# Designing a minibinder for an archaeal peroxiredoxin

Target peroxiredoxin: MTEGKIMTIVCSQGNFSKVFAALVLATTAKAMDVDVYVYFTFDGIDILKKDVYDSLFEDDPKANAMKEKGAPDIKDLFNIAVETGIHLVPCQLPMDIKGIEKEDIVDFVEEPTGASGFLDKSLDADLSYFL

Starting minibinder: GLSDETIIPIVNLIANNIRILIELAELFDDDDDDDMTFEEFLSLLNRLLELMRFLVDEADDPEARREAERMYREMSRRVREFERRQ

Computed backbone of the complex, before any changes:
């Protein structure tokens, strides 16, 4: 029933709560064998920059409180996403606007996509979330 | 579809994710940050409940179905309690 289904998640903000919720939803859907695409756009693109990702949320009070409650670490969720085949996709337009080059972002994400690539998947999606 | 051997672990995963998301939503009271809103959390929690309901319906073994149903009812109760806090 979930086989062959497509989920798209737009991560438009780089705060802990939004990124954590996006990855939890993505990993849950992937466990049900859904084809999952997480698009990083607007301010959400900033967390993929190597210098930001290197220390991502390390001093964030919500991240630290959730870690104390036994929640998965955010980088562990990113690793699970990559290992299970969730598509982590940077959006090209915000990179262009912000002057972010492909070399500035982490290596584990897919090639940046334009509006047409995003629309192709979003129009085919069975489930869509904008966070 | 999904086998009974796969369904119970996924039900448990969803239940843990519901618990974690409720804790995240309760961790910081409403302030002026750009965090997820109460309605955004509730929408996500209801989606996770829908996935859990689907898995309950997919279970073939009666004992596995009862276990999945019990977990679904517990998580449904917790989401309703979270909803009432508003």
């Amino acid at each position: 029933m979930t086989e062959g289904k497509i989920m798209t998640i737009v991560c438009s903000q780089g705060n802990f709560s939004k990124v954590f919720a996006a990855l939890v939803l993505a990993t849950t859907a992937k466990a049900m064998d859904v084809d999952v695409y997480v698009y990083f756009t607007f301010d959400g693109i900033d967390i993929l920059k190597k210098d930001v990702y290197d220390s991502l949320f390390e001093d964030d009070p919500k991240a630290n409180a959730m870690k104390e409650k036994g929640a998965p670490d955010i980088k562990d969720l990113f690793n699970i996403a990559v290992e299970t085949g969730i598509h982590l996709v940077p959006c090209q337009l915000p990179m262009d606007i912000k002057g972010i080059e492909k070399e500035d972002i982490v290596d584990f994400v897919e090639e940046p996509t334009g509006a047409s690539g995003f629309l192709d998947k979003s129009l085919d999606a069975d489930l869509s979330y904008f966070l | 579809g999904l086998s009974d051997e796969t369904i119970i672990p996924i039900v448990n995963l969803i239940a843990n994710n519901i618990r974690i998301l409720i804790e995240l939503a309760e961790l910081f009271d409403d302030d002026d940050d750009d965090d997820m809103t109460f309605e955004e959390f509730l929408s996500l929690l209801n989606r996770l409940l829908e996935l859990m309901r689907f898995l309950v319906d997919e279970a073939d073994d009666p004992e596995a179905r009862r276990e999945a149903e019990r977990m679904y009812r517990e998580m449904s109760r917790r989401v309703r309690e979270f909803e009432r806090r508003q």

All structures and binding effects here are predicted by computer, not established by experiment.

## I20T, E23R, L27R and D35N

How do these four binder swaps compare with the parent, the best design so far?

The candidate comes out behind in the prediction and is dropped. In the parent, binder Ile20 and Leu27 in helix 1 touch target Met66, Glu23 meets target Lys69, and loop Asp35 forms a salt bridge with target Lys62. The candidate cannot be placed reliably, but adding positive charge near lysines may hurt.

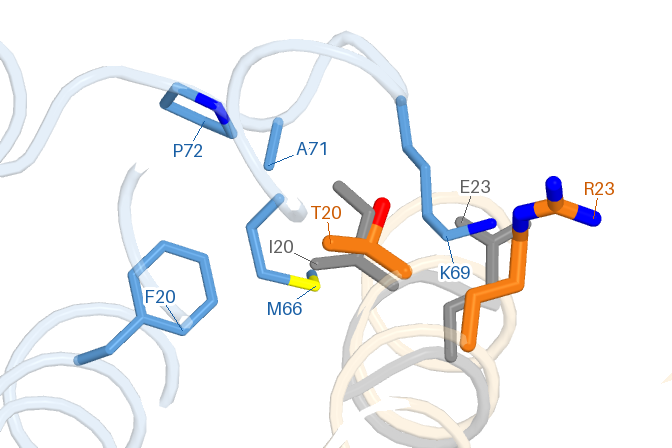
I20T and E23R, overlaid on the parent's pose, near target Phe20, Met66 and Lys69, with old side chains gray, new ones orange and target residues blue. Dashes in these pictures mark polar contacts in a single prediction; the text follows the consensus of the predictions, so the two can differ.

## E40Y and L51I

What happens with two swaps in helix 2?

Predicted binding is worse, so the parent stays. Binder Glu40 pairs with target Lys18, and binder Leu51 touches target Met32. Tyrosine cannot form that salt bridge, but the candidate's pose is too uncertain to show the cause.

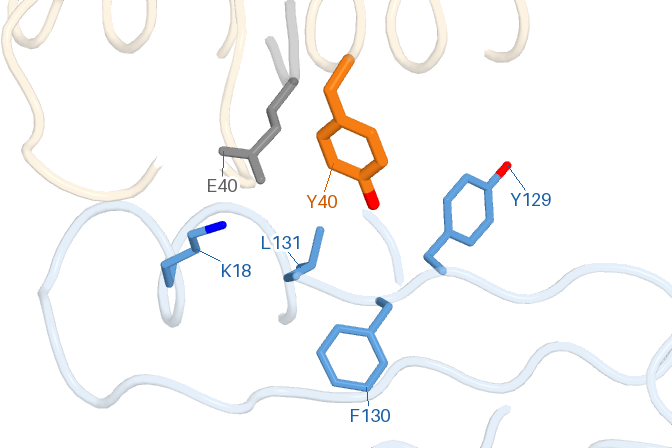
E40Y near target Lys18 and Tyr129.

## L13Y, E23D and F54M

How do these swaps across two helices fare?

They yield a better predicted binder and a new parent. Where Leu13 in helix 1 only grazed the target, Tyr13 rests against target Thr27 and Thr28 and hydrogen-bonds to the former, a plausible gain. Binder Asp23 still meets target Lys69, while Met54 retains only target Thr2 among phenylalanine's partners.

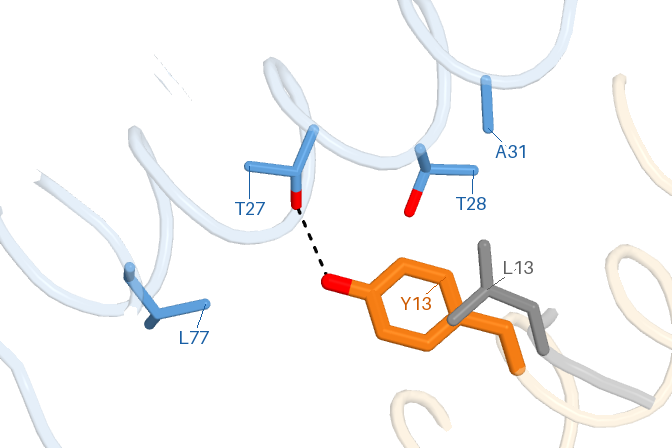
L13Y near target Thr27, Thr28 and Ala31.

## G1H and D34P

Do these loop swaps matter?

The candidate comes out ahead in the prediction and becomes the parent. Binder His1 lies against target Glu3, replacing glycine's backbone hydrogen bond, and Pro34 gives up a backbone bond to target Asn15. These contacts do not explain the gain, though proline may stiffen the loop.

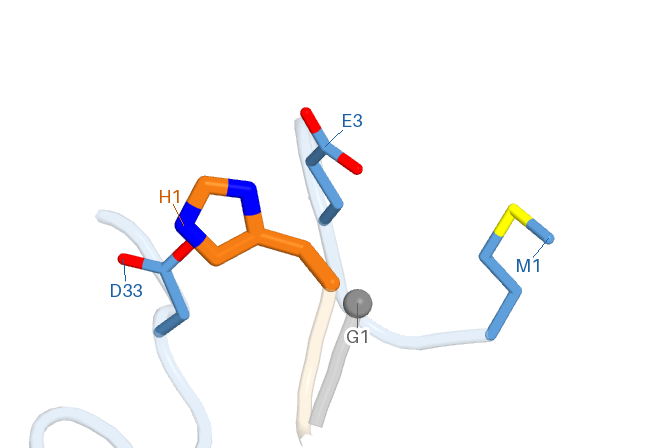
G1H near target Met1 and Glu3.

## L44V and R47M

What follows from changing these helix 2 neighbors?

Predicted binding improves, and both swaps are kept. Binder Val44 preserves leucine's contacts with target Ala21 and Leu25. Arg47 touched target Tyr129, whereas Met47 also reaches target Leu25, suggesting that an uncharged chain suits this greasy patch.

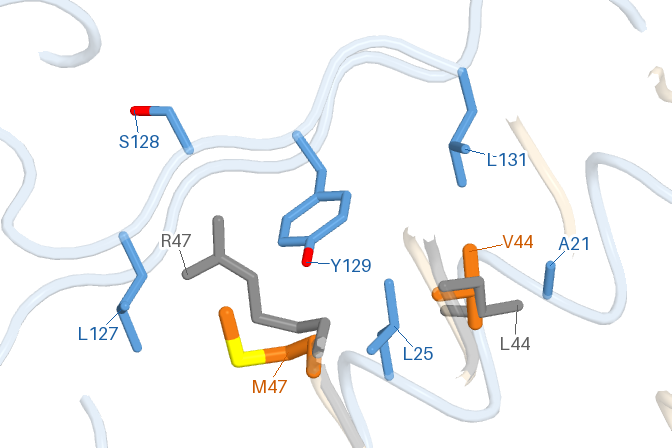
L44V and R47M near target Ala21, Leu25 and Tyr129.

## Y13F, I20Y and E40G

How does this trio compare?

It is about level in the prediction, and the parent stays. Binder Tyr20 reaches further than isoleucine, touching target Pro72 and hydrogen-bonding to the backbone of target Gly70. However, Phe13 loses the bond to target Thr27, and Gly40 the salt bridge to target Lys18. Gains and losses may cancel.

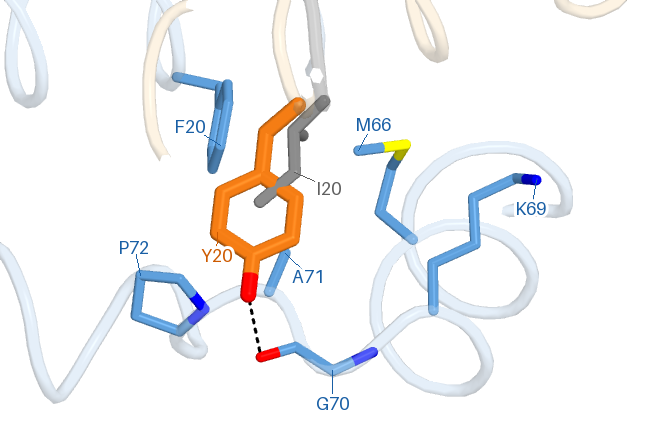
I20Y near target Phe20, Gly70 and Pro72.

## L27I, D33Q and L51M

What do these three swaps bring?

This candidate is predicted to bind better and takes over as parent. Binder Met51 adds target Ala29 to leucine's partners, target Thr28 and Met32, perhaps because its flexible chain fits more closely. Ile27 firms up a faint contact with target Lys69, while binder position 33 has no lasting contact before or after.

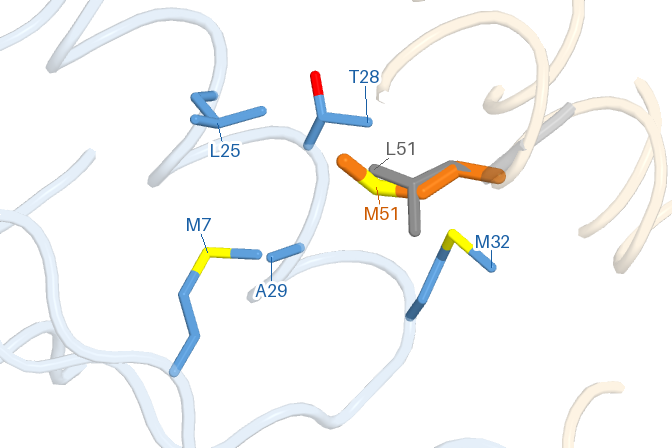
L51M near target Thr28, Ala29 and Met32.

## S43G and E50R

What is the effect of this helix 2 pair?

The pair comes out ahead in the prediction and is carried forward. Binder Gly43 loses serine's side-chain contacts with target Tyr129 but keeps the backbone hydrogen bond. Arg50 brushes target Leu127, where glutamate made no stable contact. Elsewhere, binder Asp35 gains hydrogen bonds to target Ser17, so the benefit may be indirect.

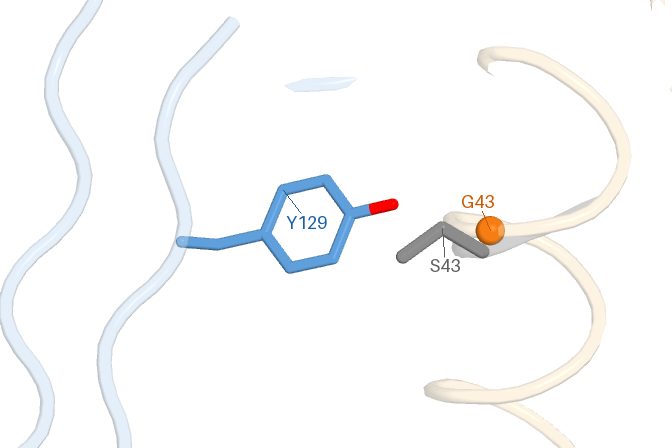
S43G beside target Tyr129.

## I10L, L24F and F41I

How does reshuffling hydrophobic side chains turn out?

The result is a poorer predicted binder, which is set aside. Binder Phe24 in helix 1 loses leucine's contact with target Phe16, so the ring may fit less well. Leu10 still touches target Ala31, and Ile41 drops a faint contact with target Ser17.

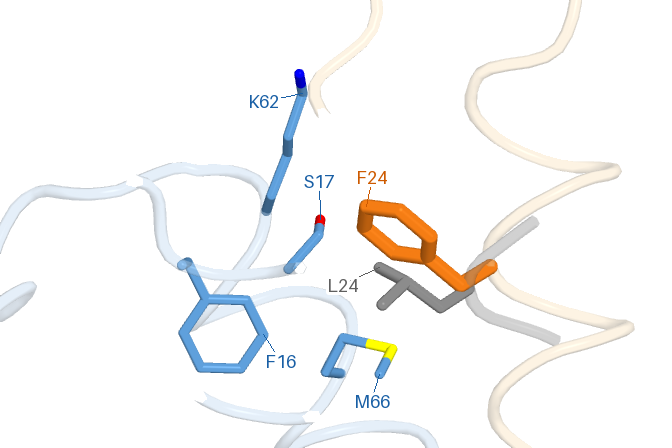
L24F near target Phe16, Ser17 and Met66.

## G43S and M51L

What if two starting residues return?

The candidate is predicted to bind worse, and the parent stands. Binder Ser43 regains a side-chain hydrogen bond to target Tyr129, but Leu51 loses methionine's contacts with target Met7 and Ala29. Hydrophobic reach may matter more here than an added hydrogen bond.

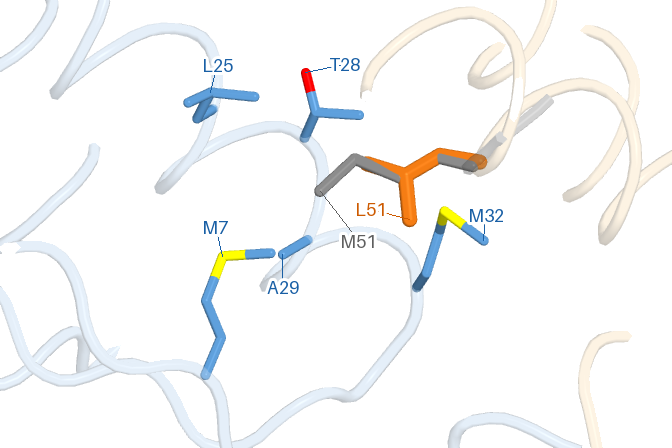
M51L near target Met7, Ala29 and Met32.

## M47R and L48M

How do these adjacent helix 2 swaps perform?

They fall behind in the prediction and are not kept. Binder Arg47 adds a hydrogen bond to target Tyr129 and a contact with target Leu127. Met48, however, holds only target Val24, losing target Leu25 and Thr28. Either that loss or a charge beside hydrophobic residues could be responsible.

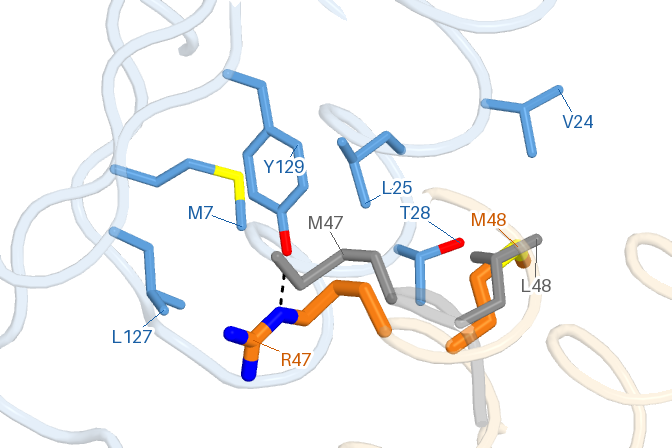
M47R and L48M near target Val24, Leu25 and Tyr129.

## L55W and E58L

What happens further along helix 2?

This is a far poorer predicted binder, so the parent remains. Binder Glu58 hydrogen-bonds to the backbone of target Met1 and Thr2, which leucine's side chain cannot do. Trp55 touches target Met32 just as leucine did, adding bulk without new partners. Both swaps may contribute.

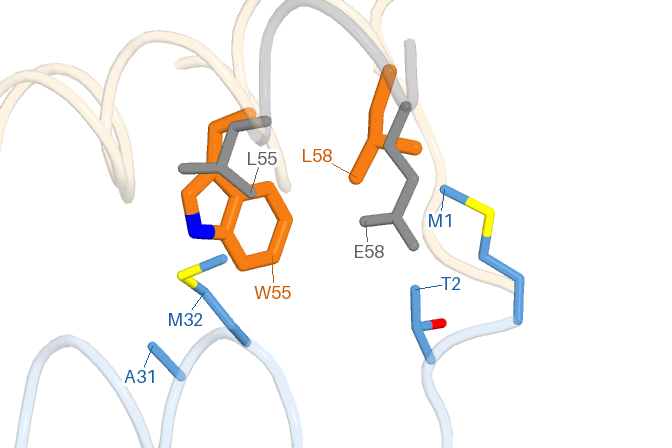
L55W and E58L near target Met1, Thr2 and Met32.

## I10V, L21M, F28D and V79I

Where do these four swaps leave the design?

It comes out ahead in the prediction and replaces the parent. Phe28 in helix 1 lay against target Lys62 and Ala65; Asp28 forms a salt bridge with that lysine and hydrogen-bonds to target Ser17. Binder Met21 adds target Ala21 and Val24 to its contact with target Phe20. Either could explain the gain, as Val10 simply keeps target Ala31 and Ile79 stays off the interface.

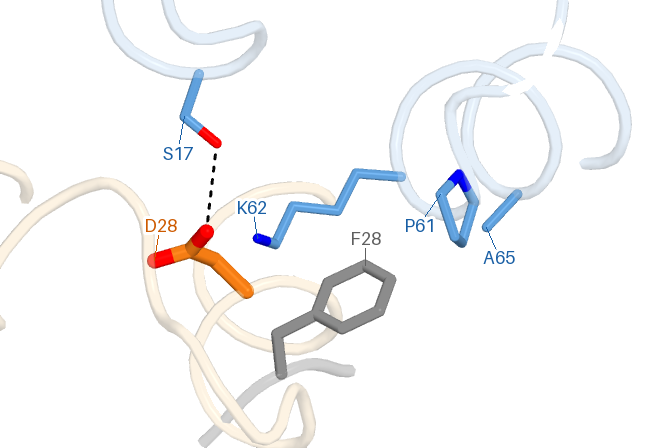
F28D near target Ser17 and Lys62.

## N17L, L24A, Q33M and M47I

How does this set measure up?

Predicted binding is worse, and the set is dropped. Binder Leu17 loses asparagine's hydrogen bond to target Thr28, and Met33 loses a backbone bond to target Lys62. Ala24 retains only target Met66, and Ile47 no longer reaches target Met7. The losses are too scattered to blame one swap.

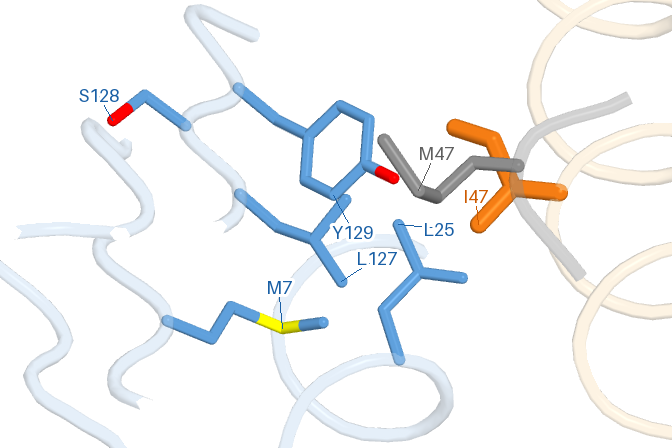
M47I near target Met7, Leu25 and Tyr129.

## Y13F and L48Q

What comes of removing a hydroxyl and adding an amide?

Predicted binding hardly changes, and the parent is retained. Binder Phe13 keeps target Ala31 but loses the bond to target Thr27. Gln48 only skims target Val24 and Leu25, which leucine touched firmly. The contacts do not explain why this costs so little.

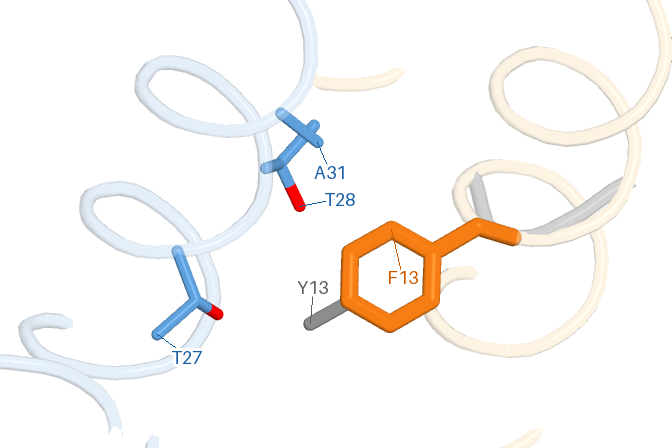
Y13F near target Thr27 and Ala31.

## H1Y, I27L and D28E

Do these swaps shift the balance?

The prediction is roughly a tie, so the parent stays. Binder Glu28 repeats aspartate's bonds to target Ser17 and Lys62, suggesting either acid serves. Leu27 keeps isoleucine's partners except target Lys62, and Tyr1 turns a faint contact with target Glu3 into a backbone hydrogen bond.

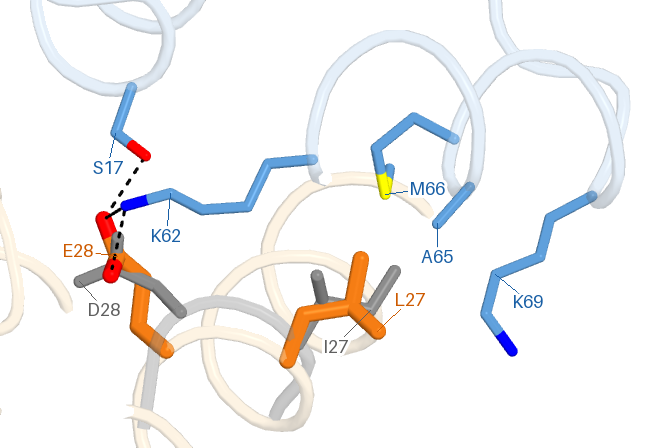
I27L and D28E near target Ser17, Lys62 and Met66.

## V10I, I20M, M36Y and M47N

What does this combination do?

It lands far behind in the prediction and is discarded. Binder Asn47 hydrogen-bonds to target Tyr129 but gives up methionine's hydrophobic contacts with target Met7 and Leu25. Loop Tyr36 keeps the same partners, though its bulk may disturb binder Asp28, which loses its bond to target Ser17. Ile10 keeps target Ala31, and Met20 adds target Ala71 and Pro72.

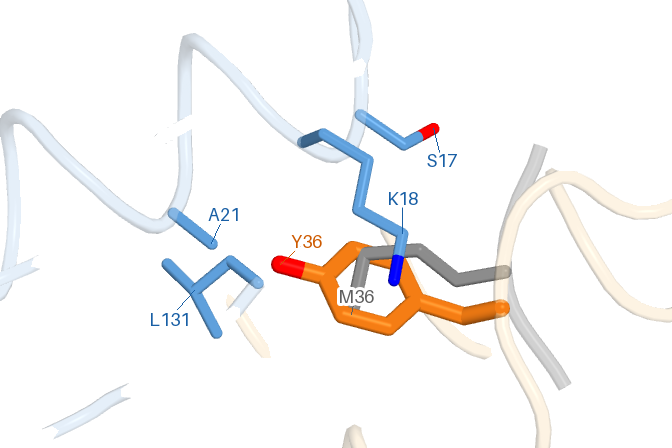
M36Y near target Ser17, Lys18 and Ala21.

## Y13W, F41L and L48Q

How does this group fare?

The candidate is predicted to bind worse, leaving the parent in place. Binder Trp13 hydrogen-bonds to target Thr28 instead of Thr27, while binder Asn17 loses its own bond to that Thr28. Leu41 drops a marginal contact, and Gln48 again only skims the surface. Since L48Q was tolerated alongside Y13F, tryptophan or Leu41 is the likelier cause.

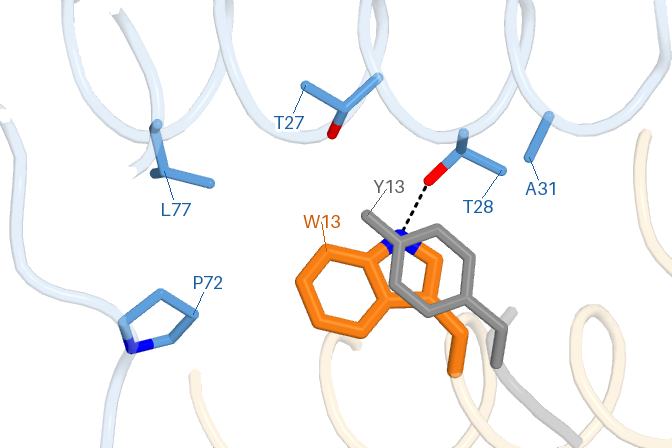
Y13W near target Thr28, Pro72 and Leu77.

## What the predictions favor

The best design is the parent formed by I10V, L21M, F28D and V79I. It is a far better predicted binder than the start, with a confidently modelled interface.

Final minibinder: HLSDETIIPVVNYIANNIRIMIDLAEIDDDDDQPDMTFEEFLGVLNMLLRMMRMLVDEADDPEARREAERMYREMSRRIREFERRQ

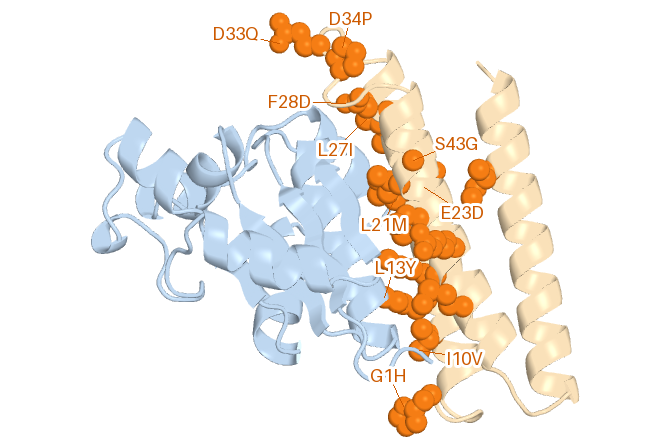
The final complex, with the target pale blue, the binder pale orange and side chains changed from the start as orange spheres.

Because swaps came in groups, preferences at single positions are inferences. The predictions favor flexible hydrophobic side chains at binder positions 21, 47 and 51, where methionines collectively cover target Met7, Phe20, Val24, Leu25, Met32 and Tyr129. They also favor leucine at binder 24, beside target Phe16 and Met66, and tyrosine or phenylalanine at binder 13, near target Ala31.

Around this core, the favored pattern has acids at binder 28 and 35 facing target Lys62 and Ser17, Asn17 bonded to target Thr28, Glu58 by the target's N-terminus, and glycine at binder 43 beside target Tyr129.

The predictions suggest avoiding arginines near target Lys62 and Lys69, polar residues at binder 47, alanine at binder 24, tryptophan at binder 13 or 55, and other bulky rings at binder 24 or 36.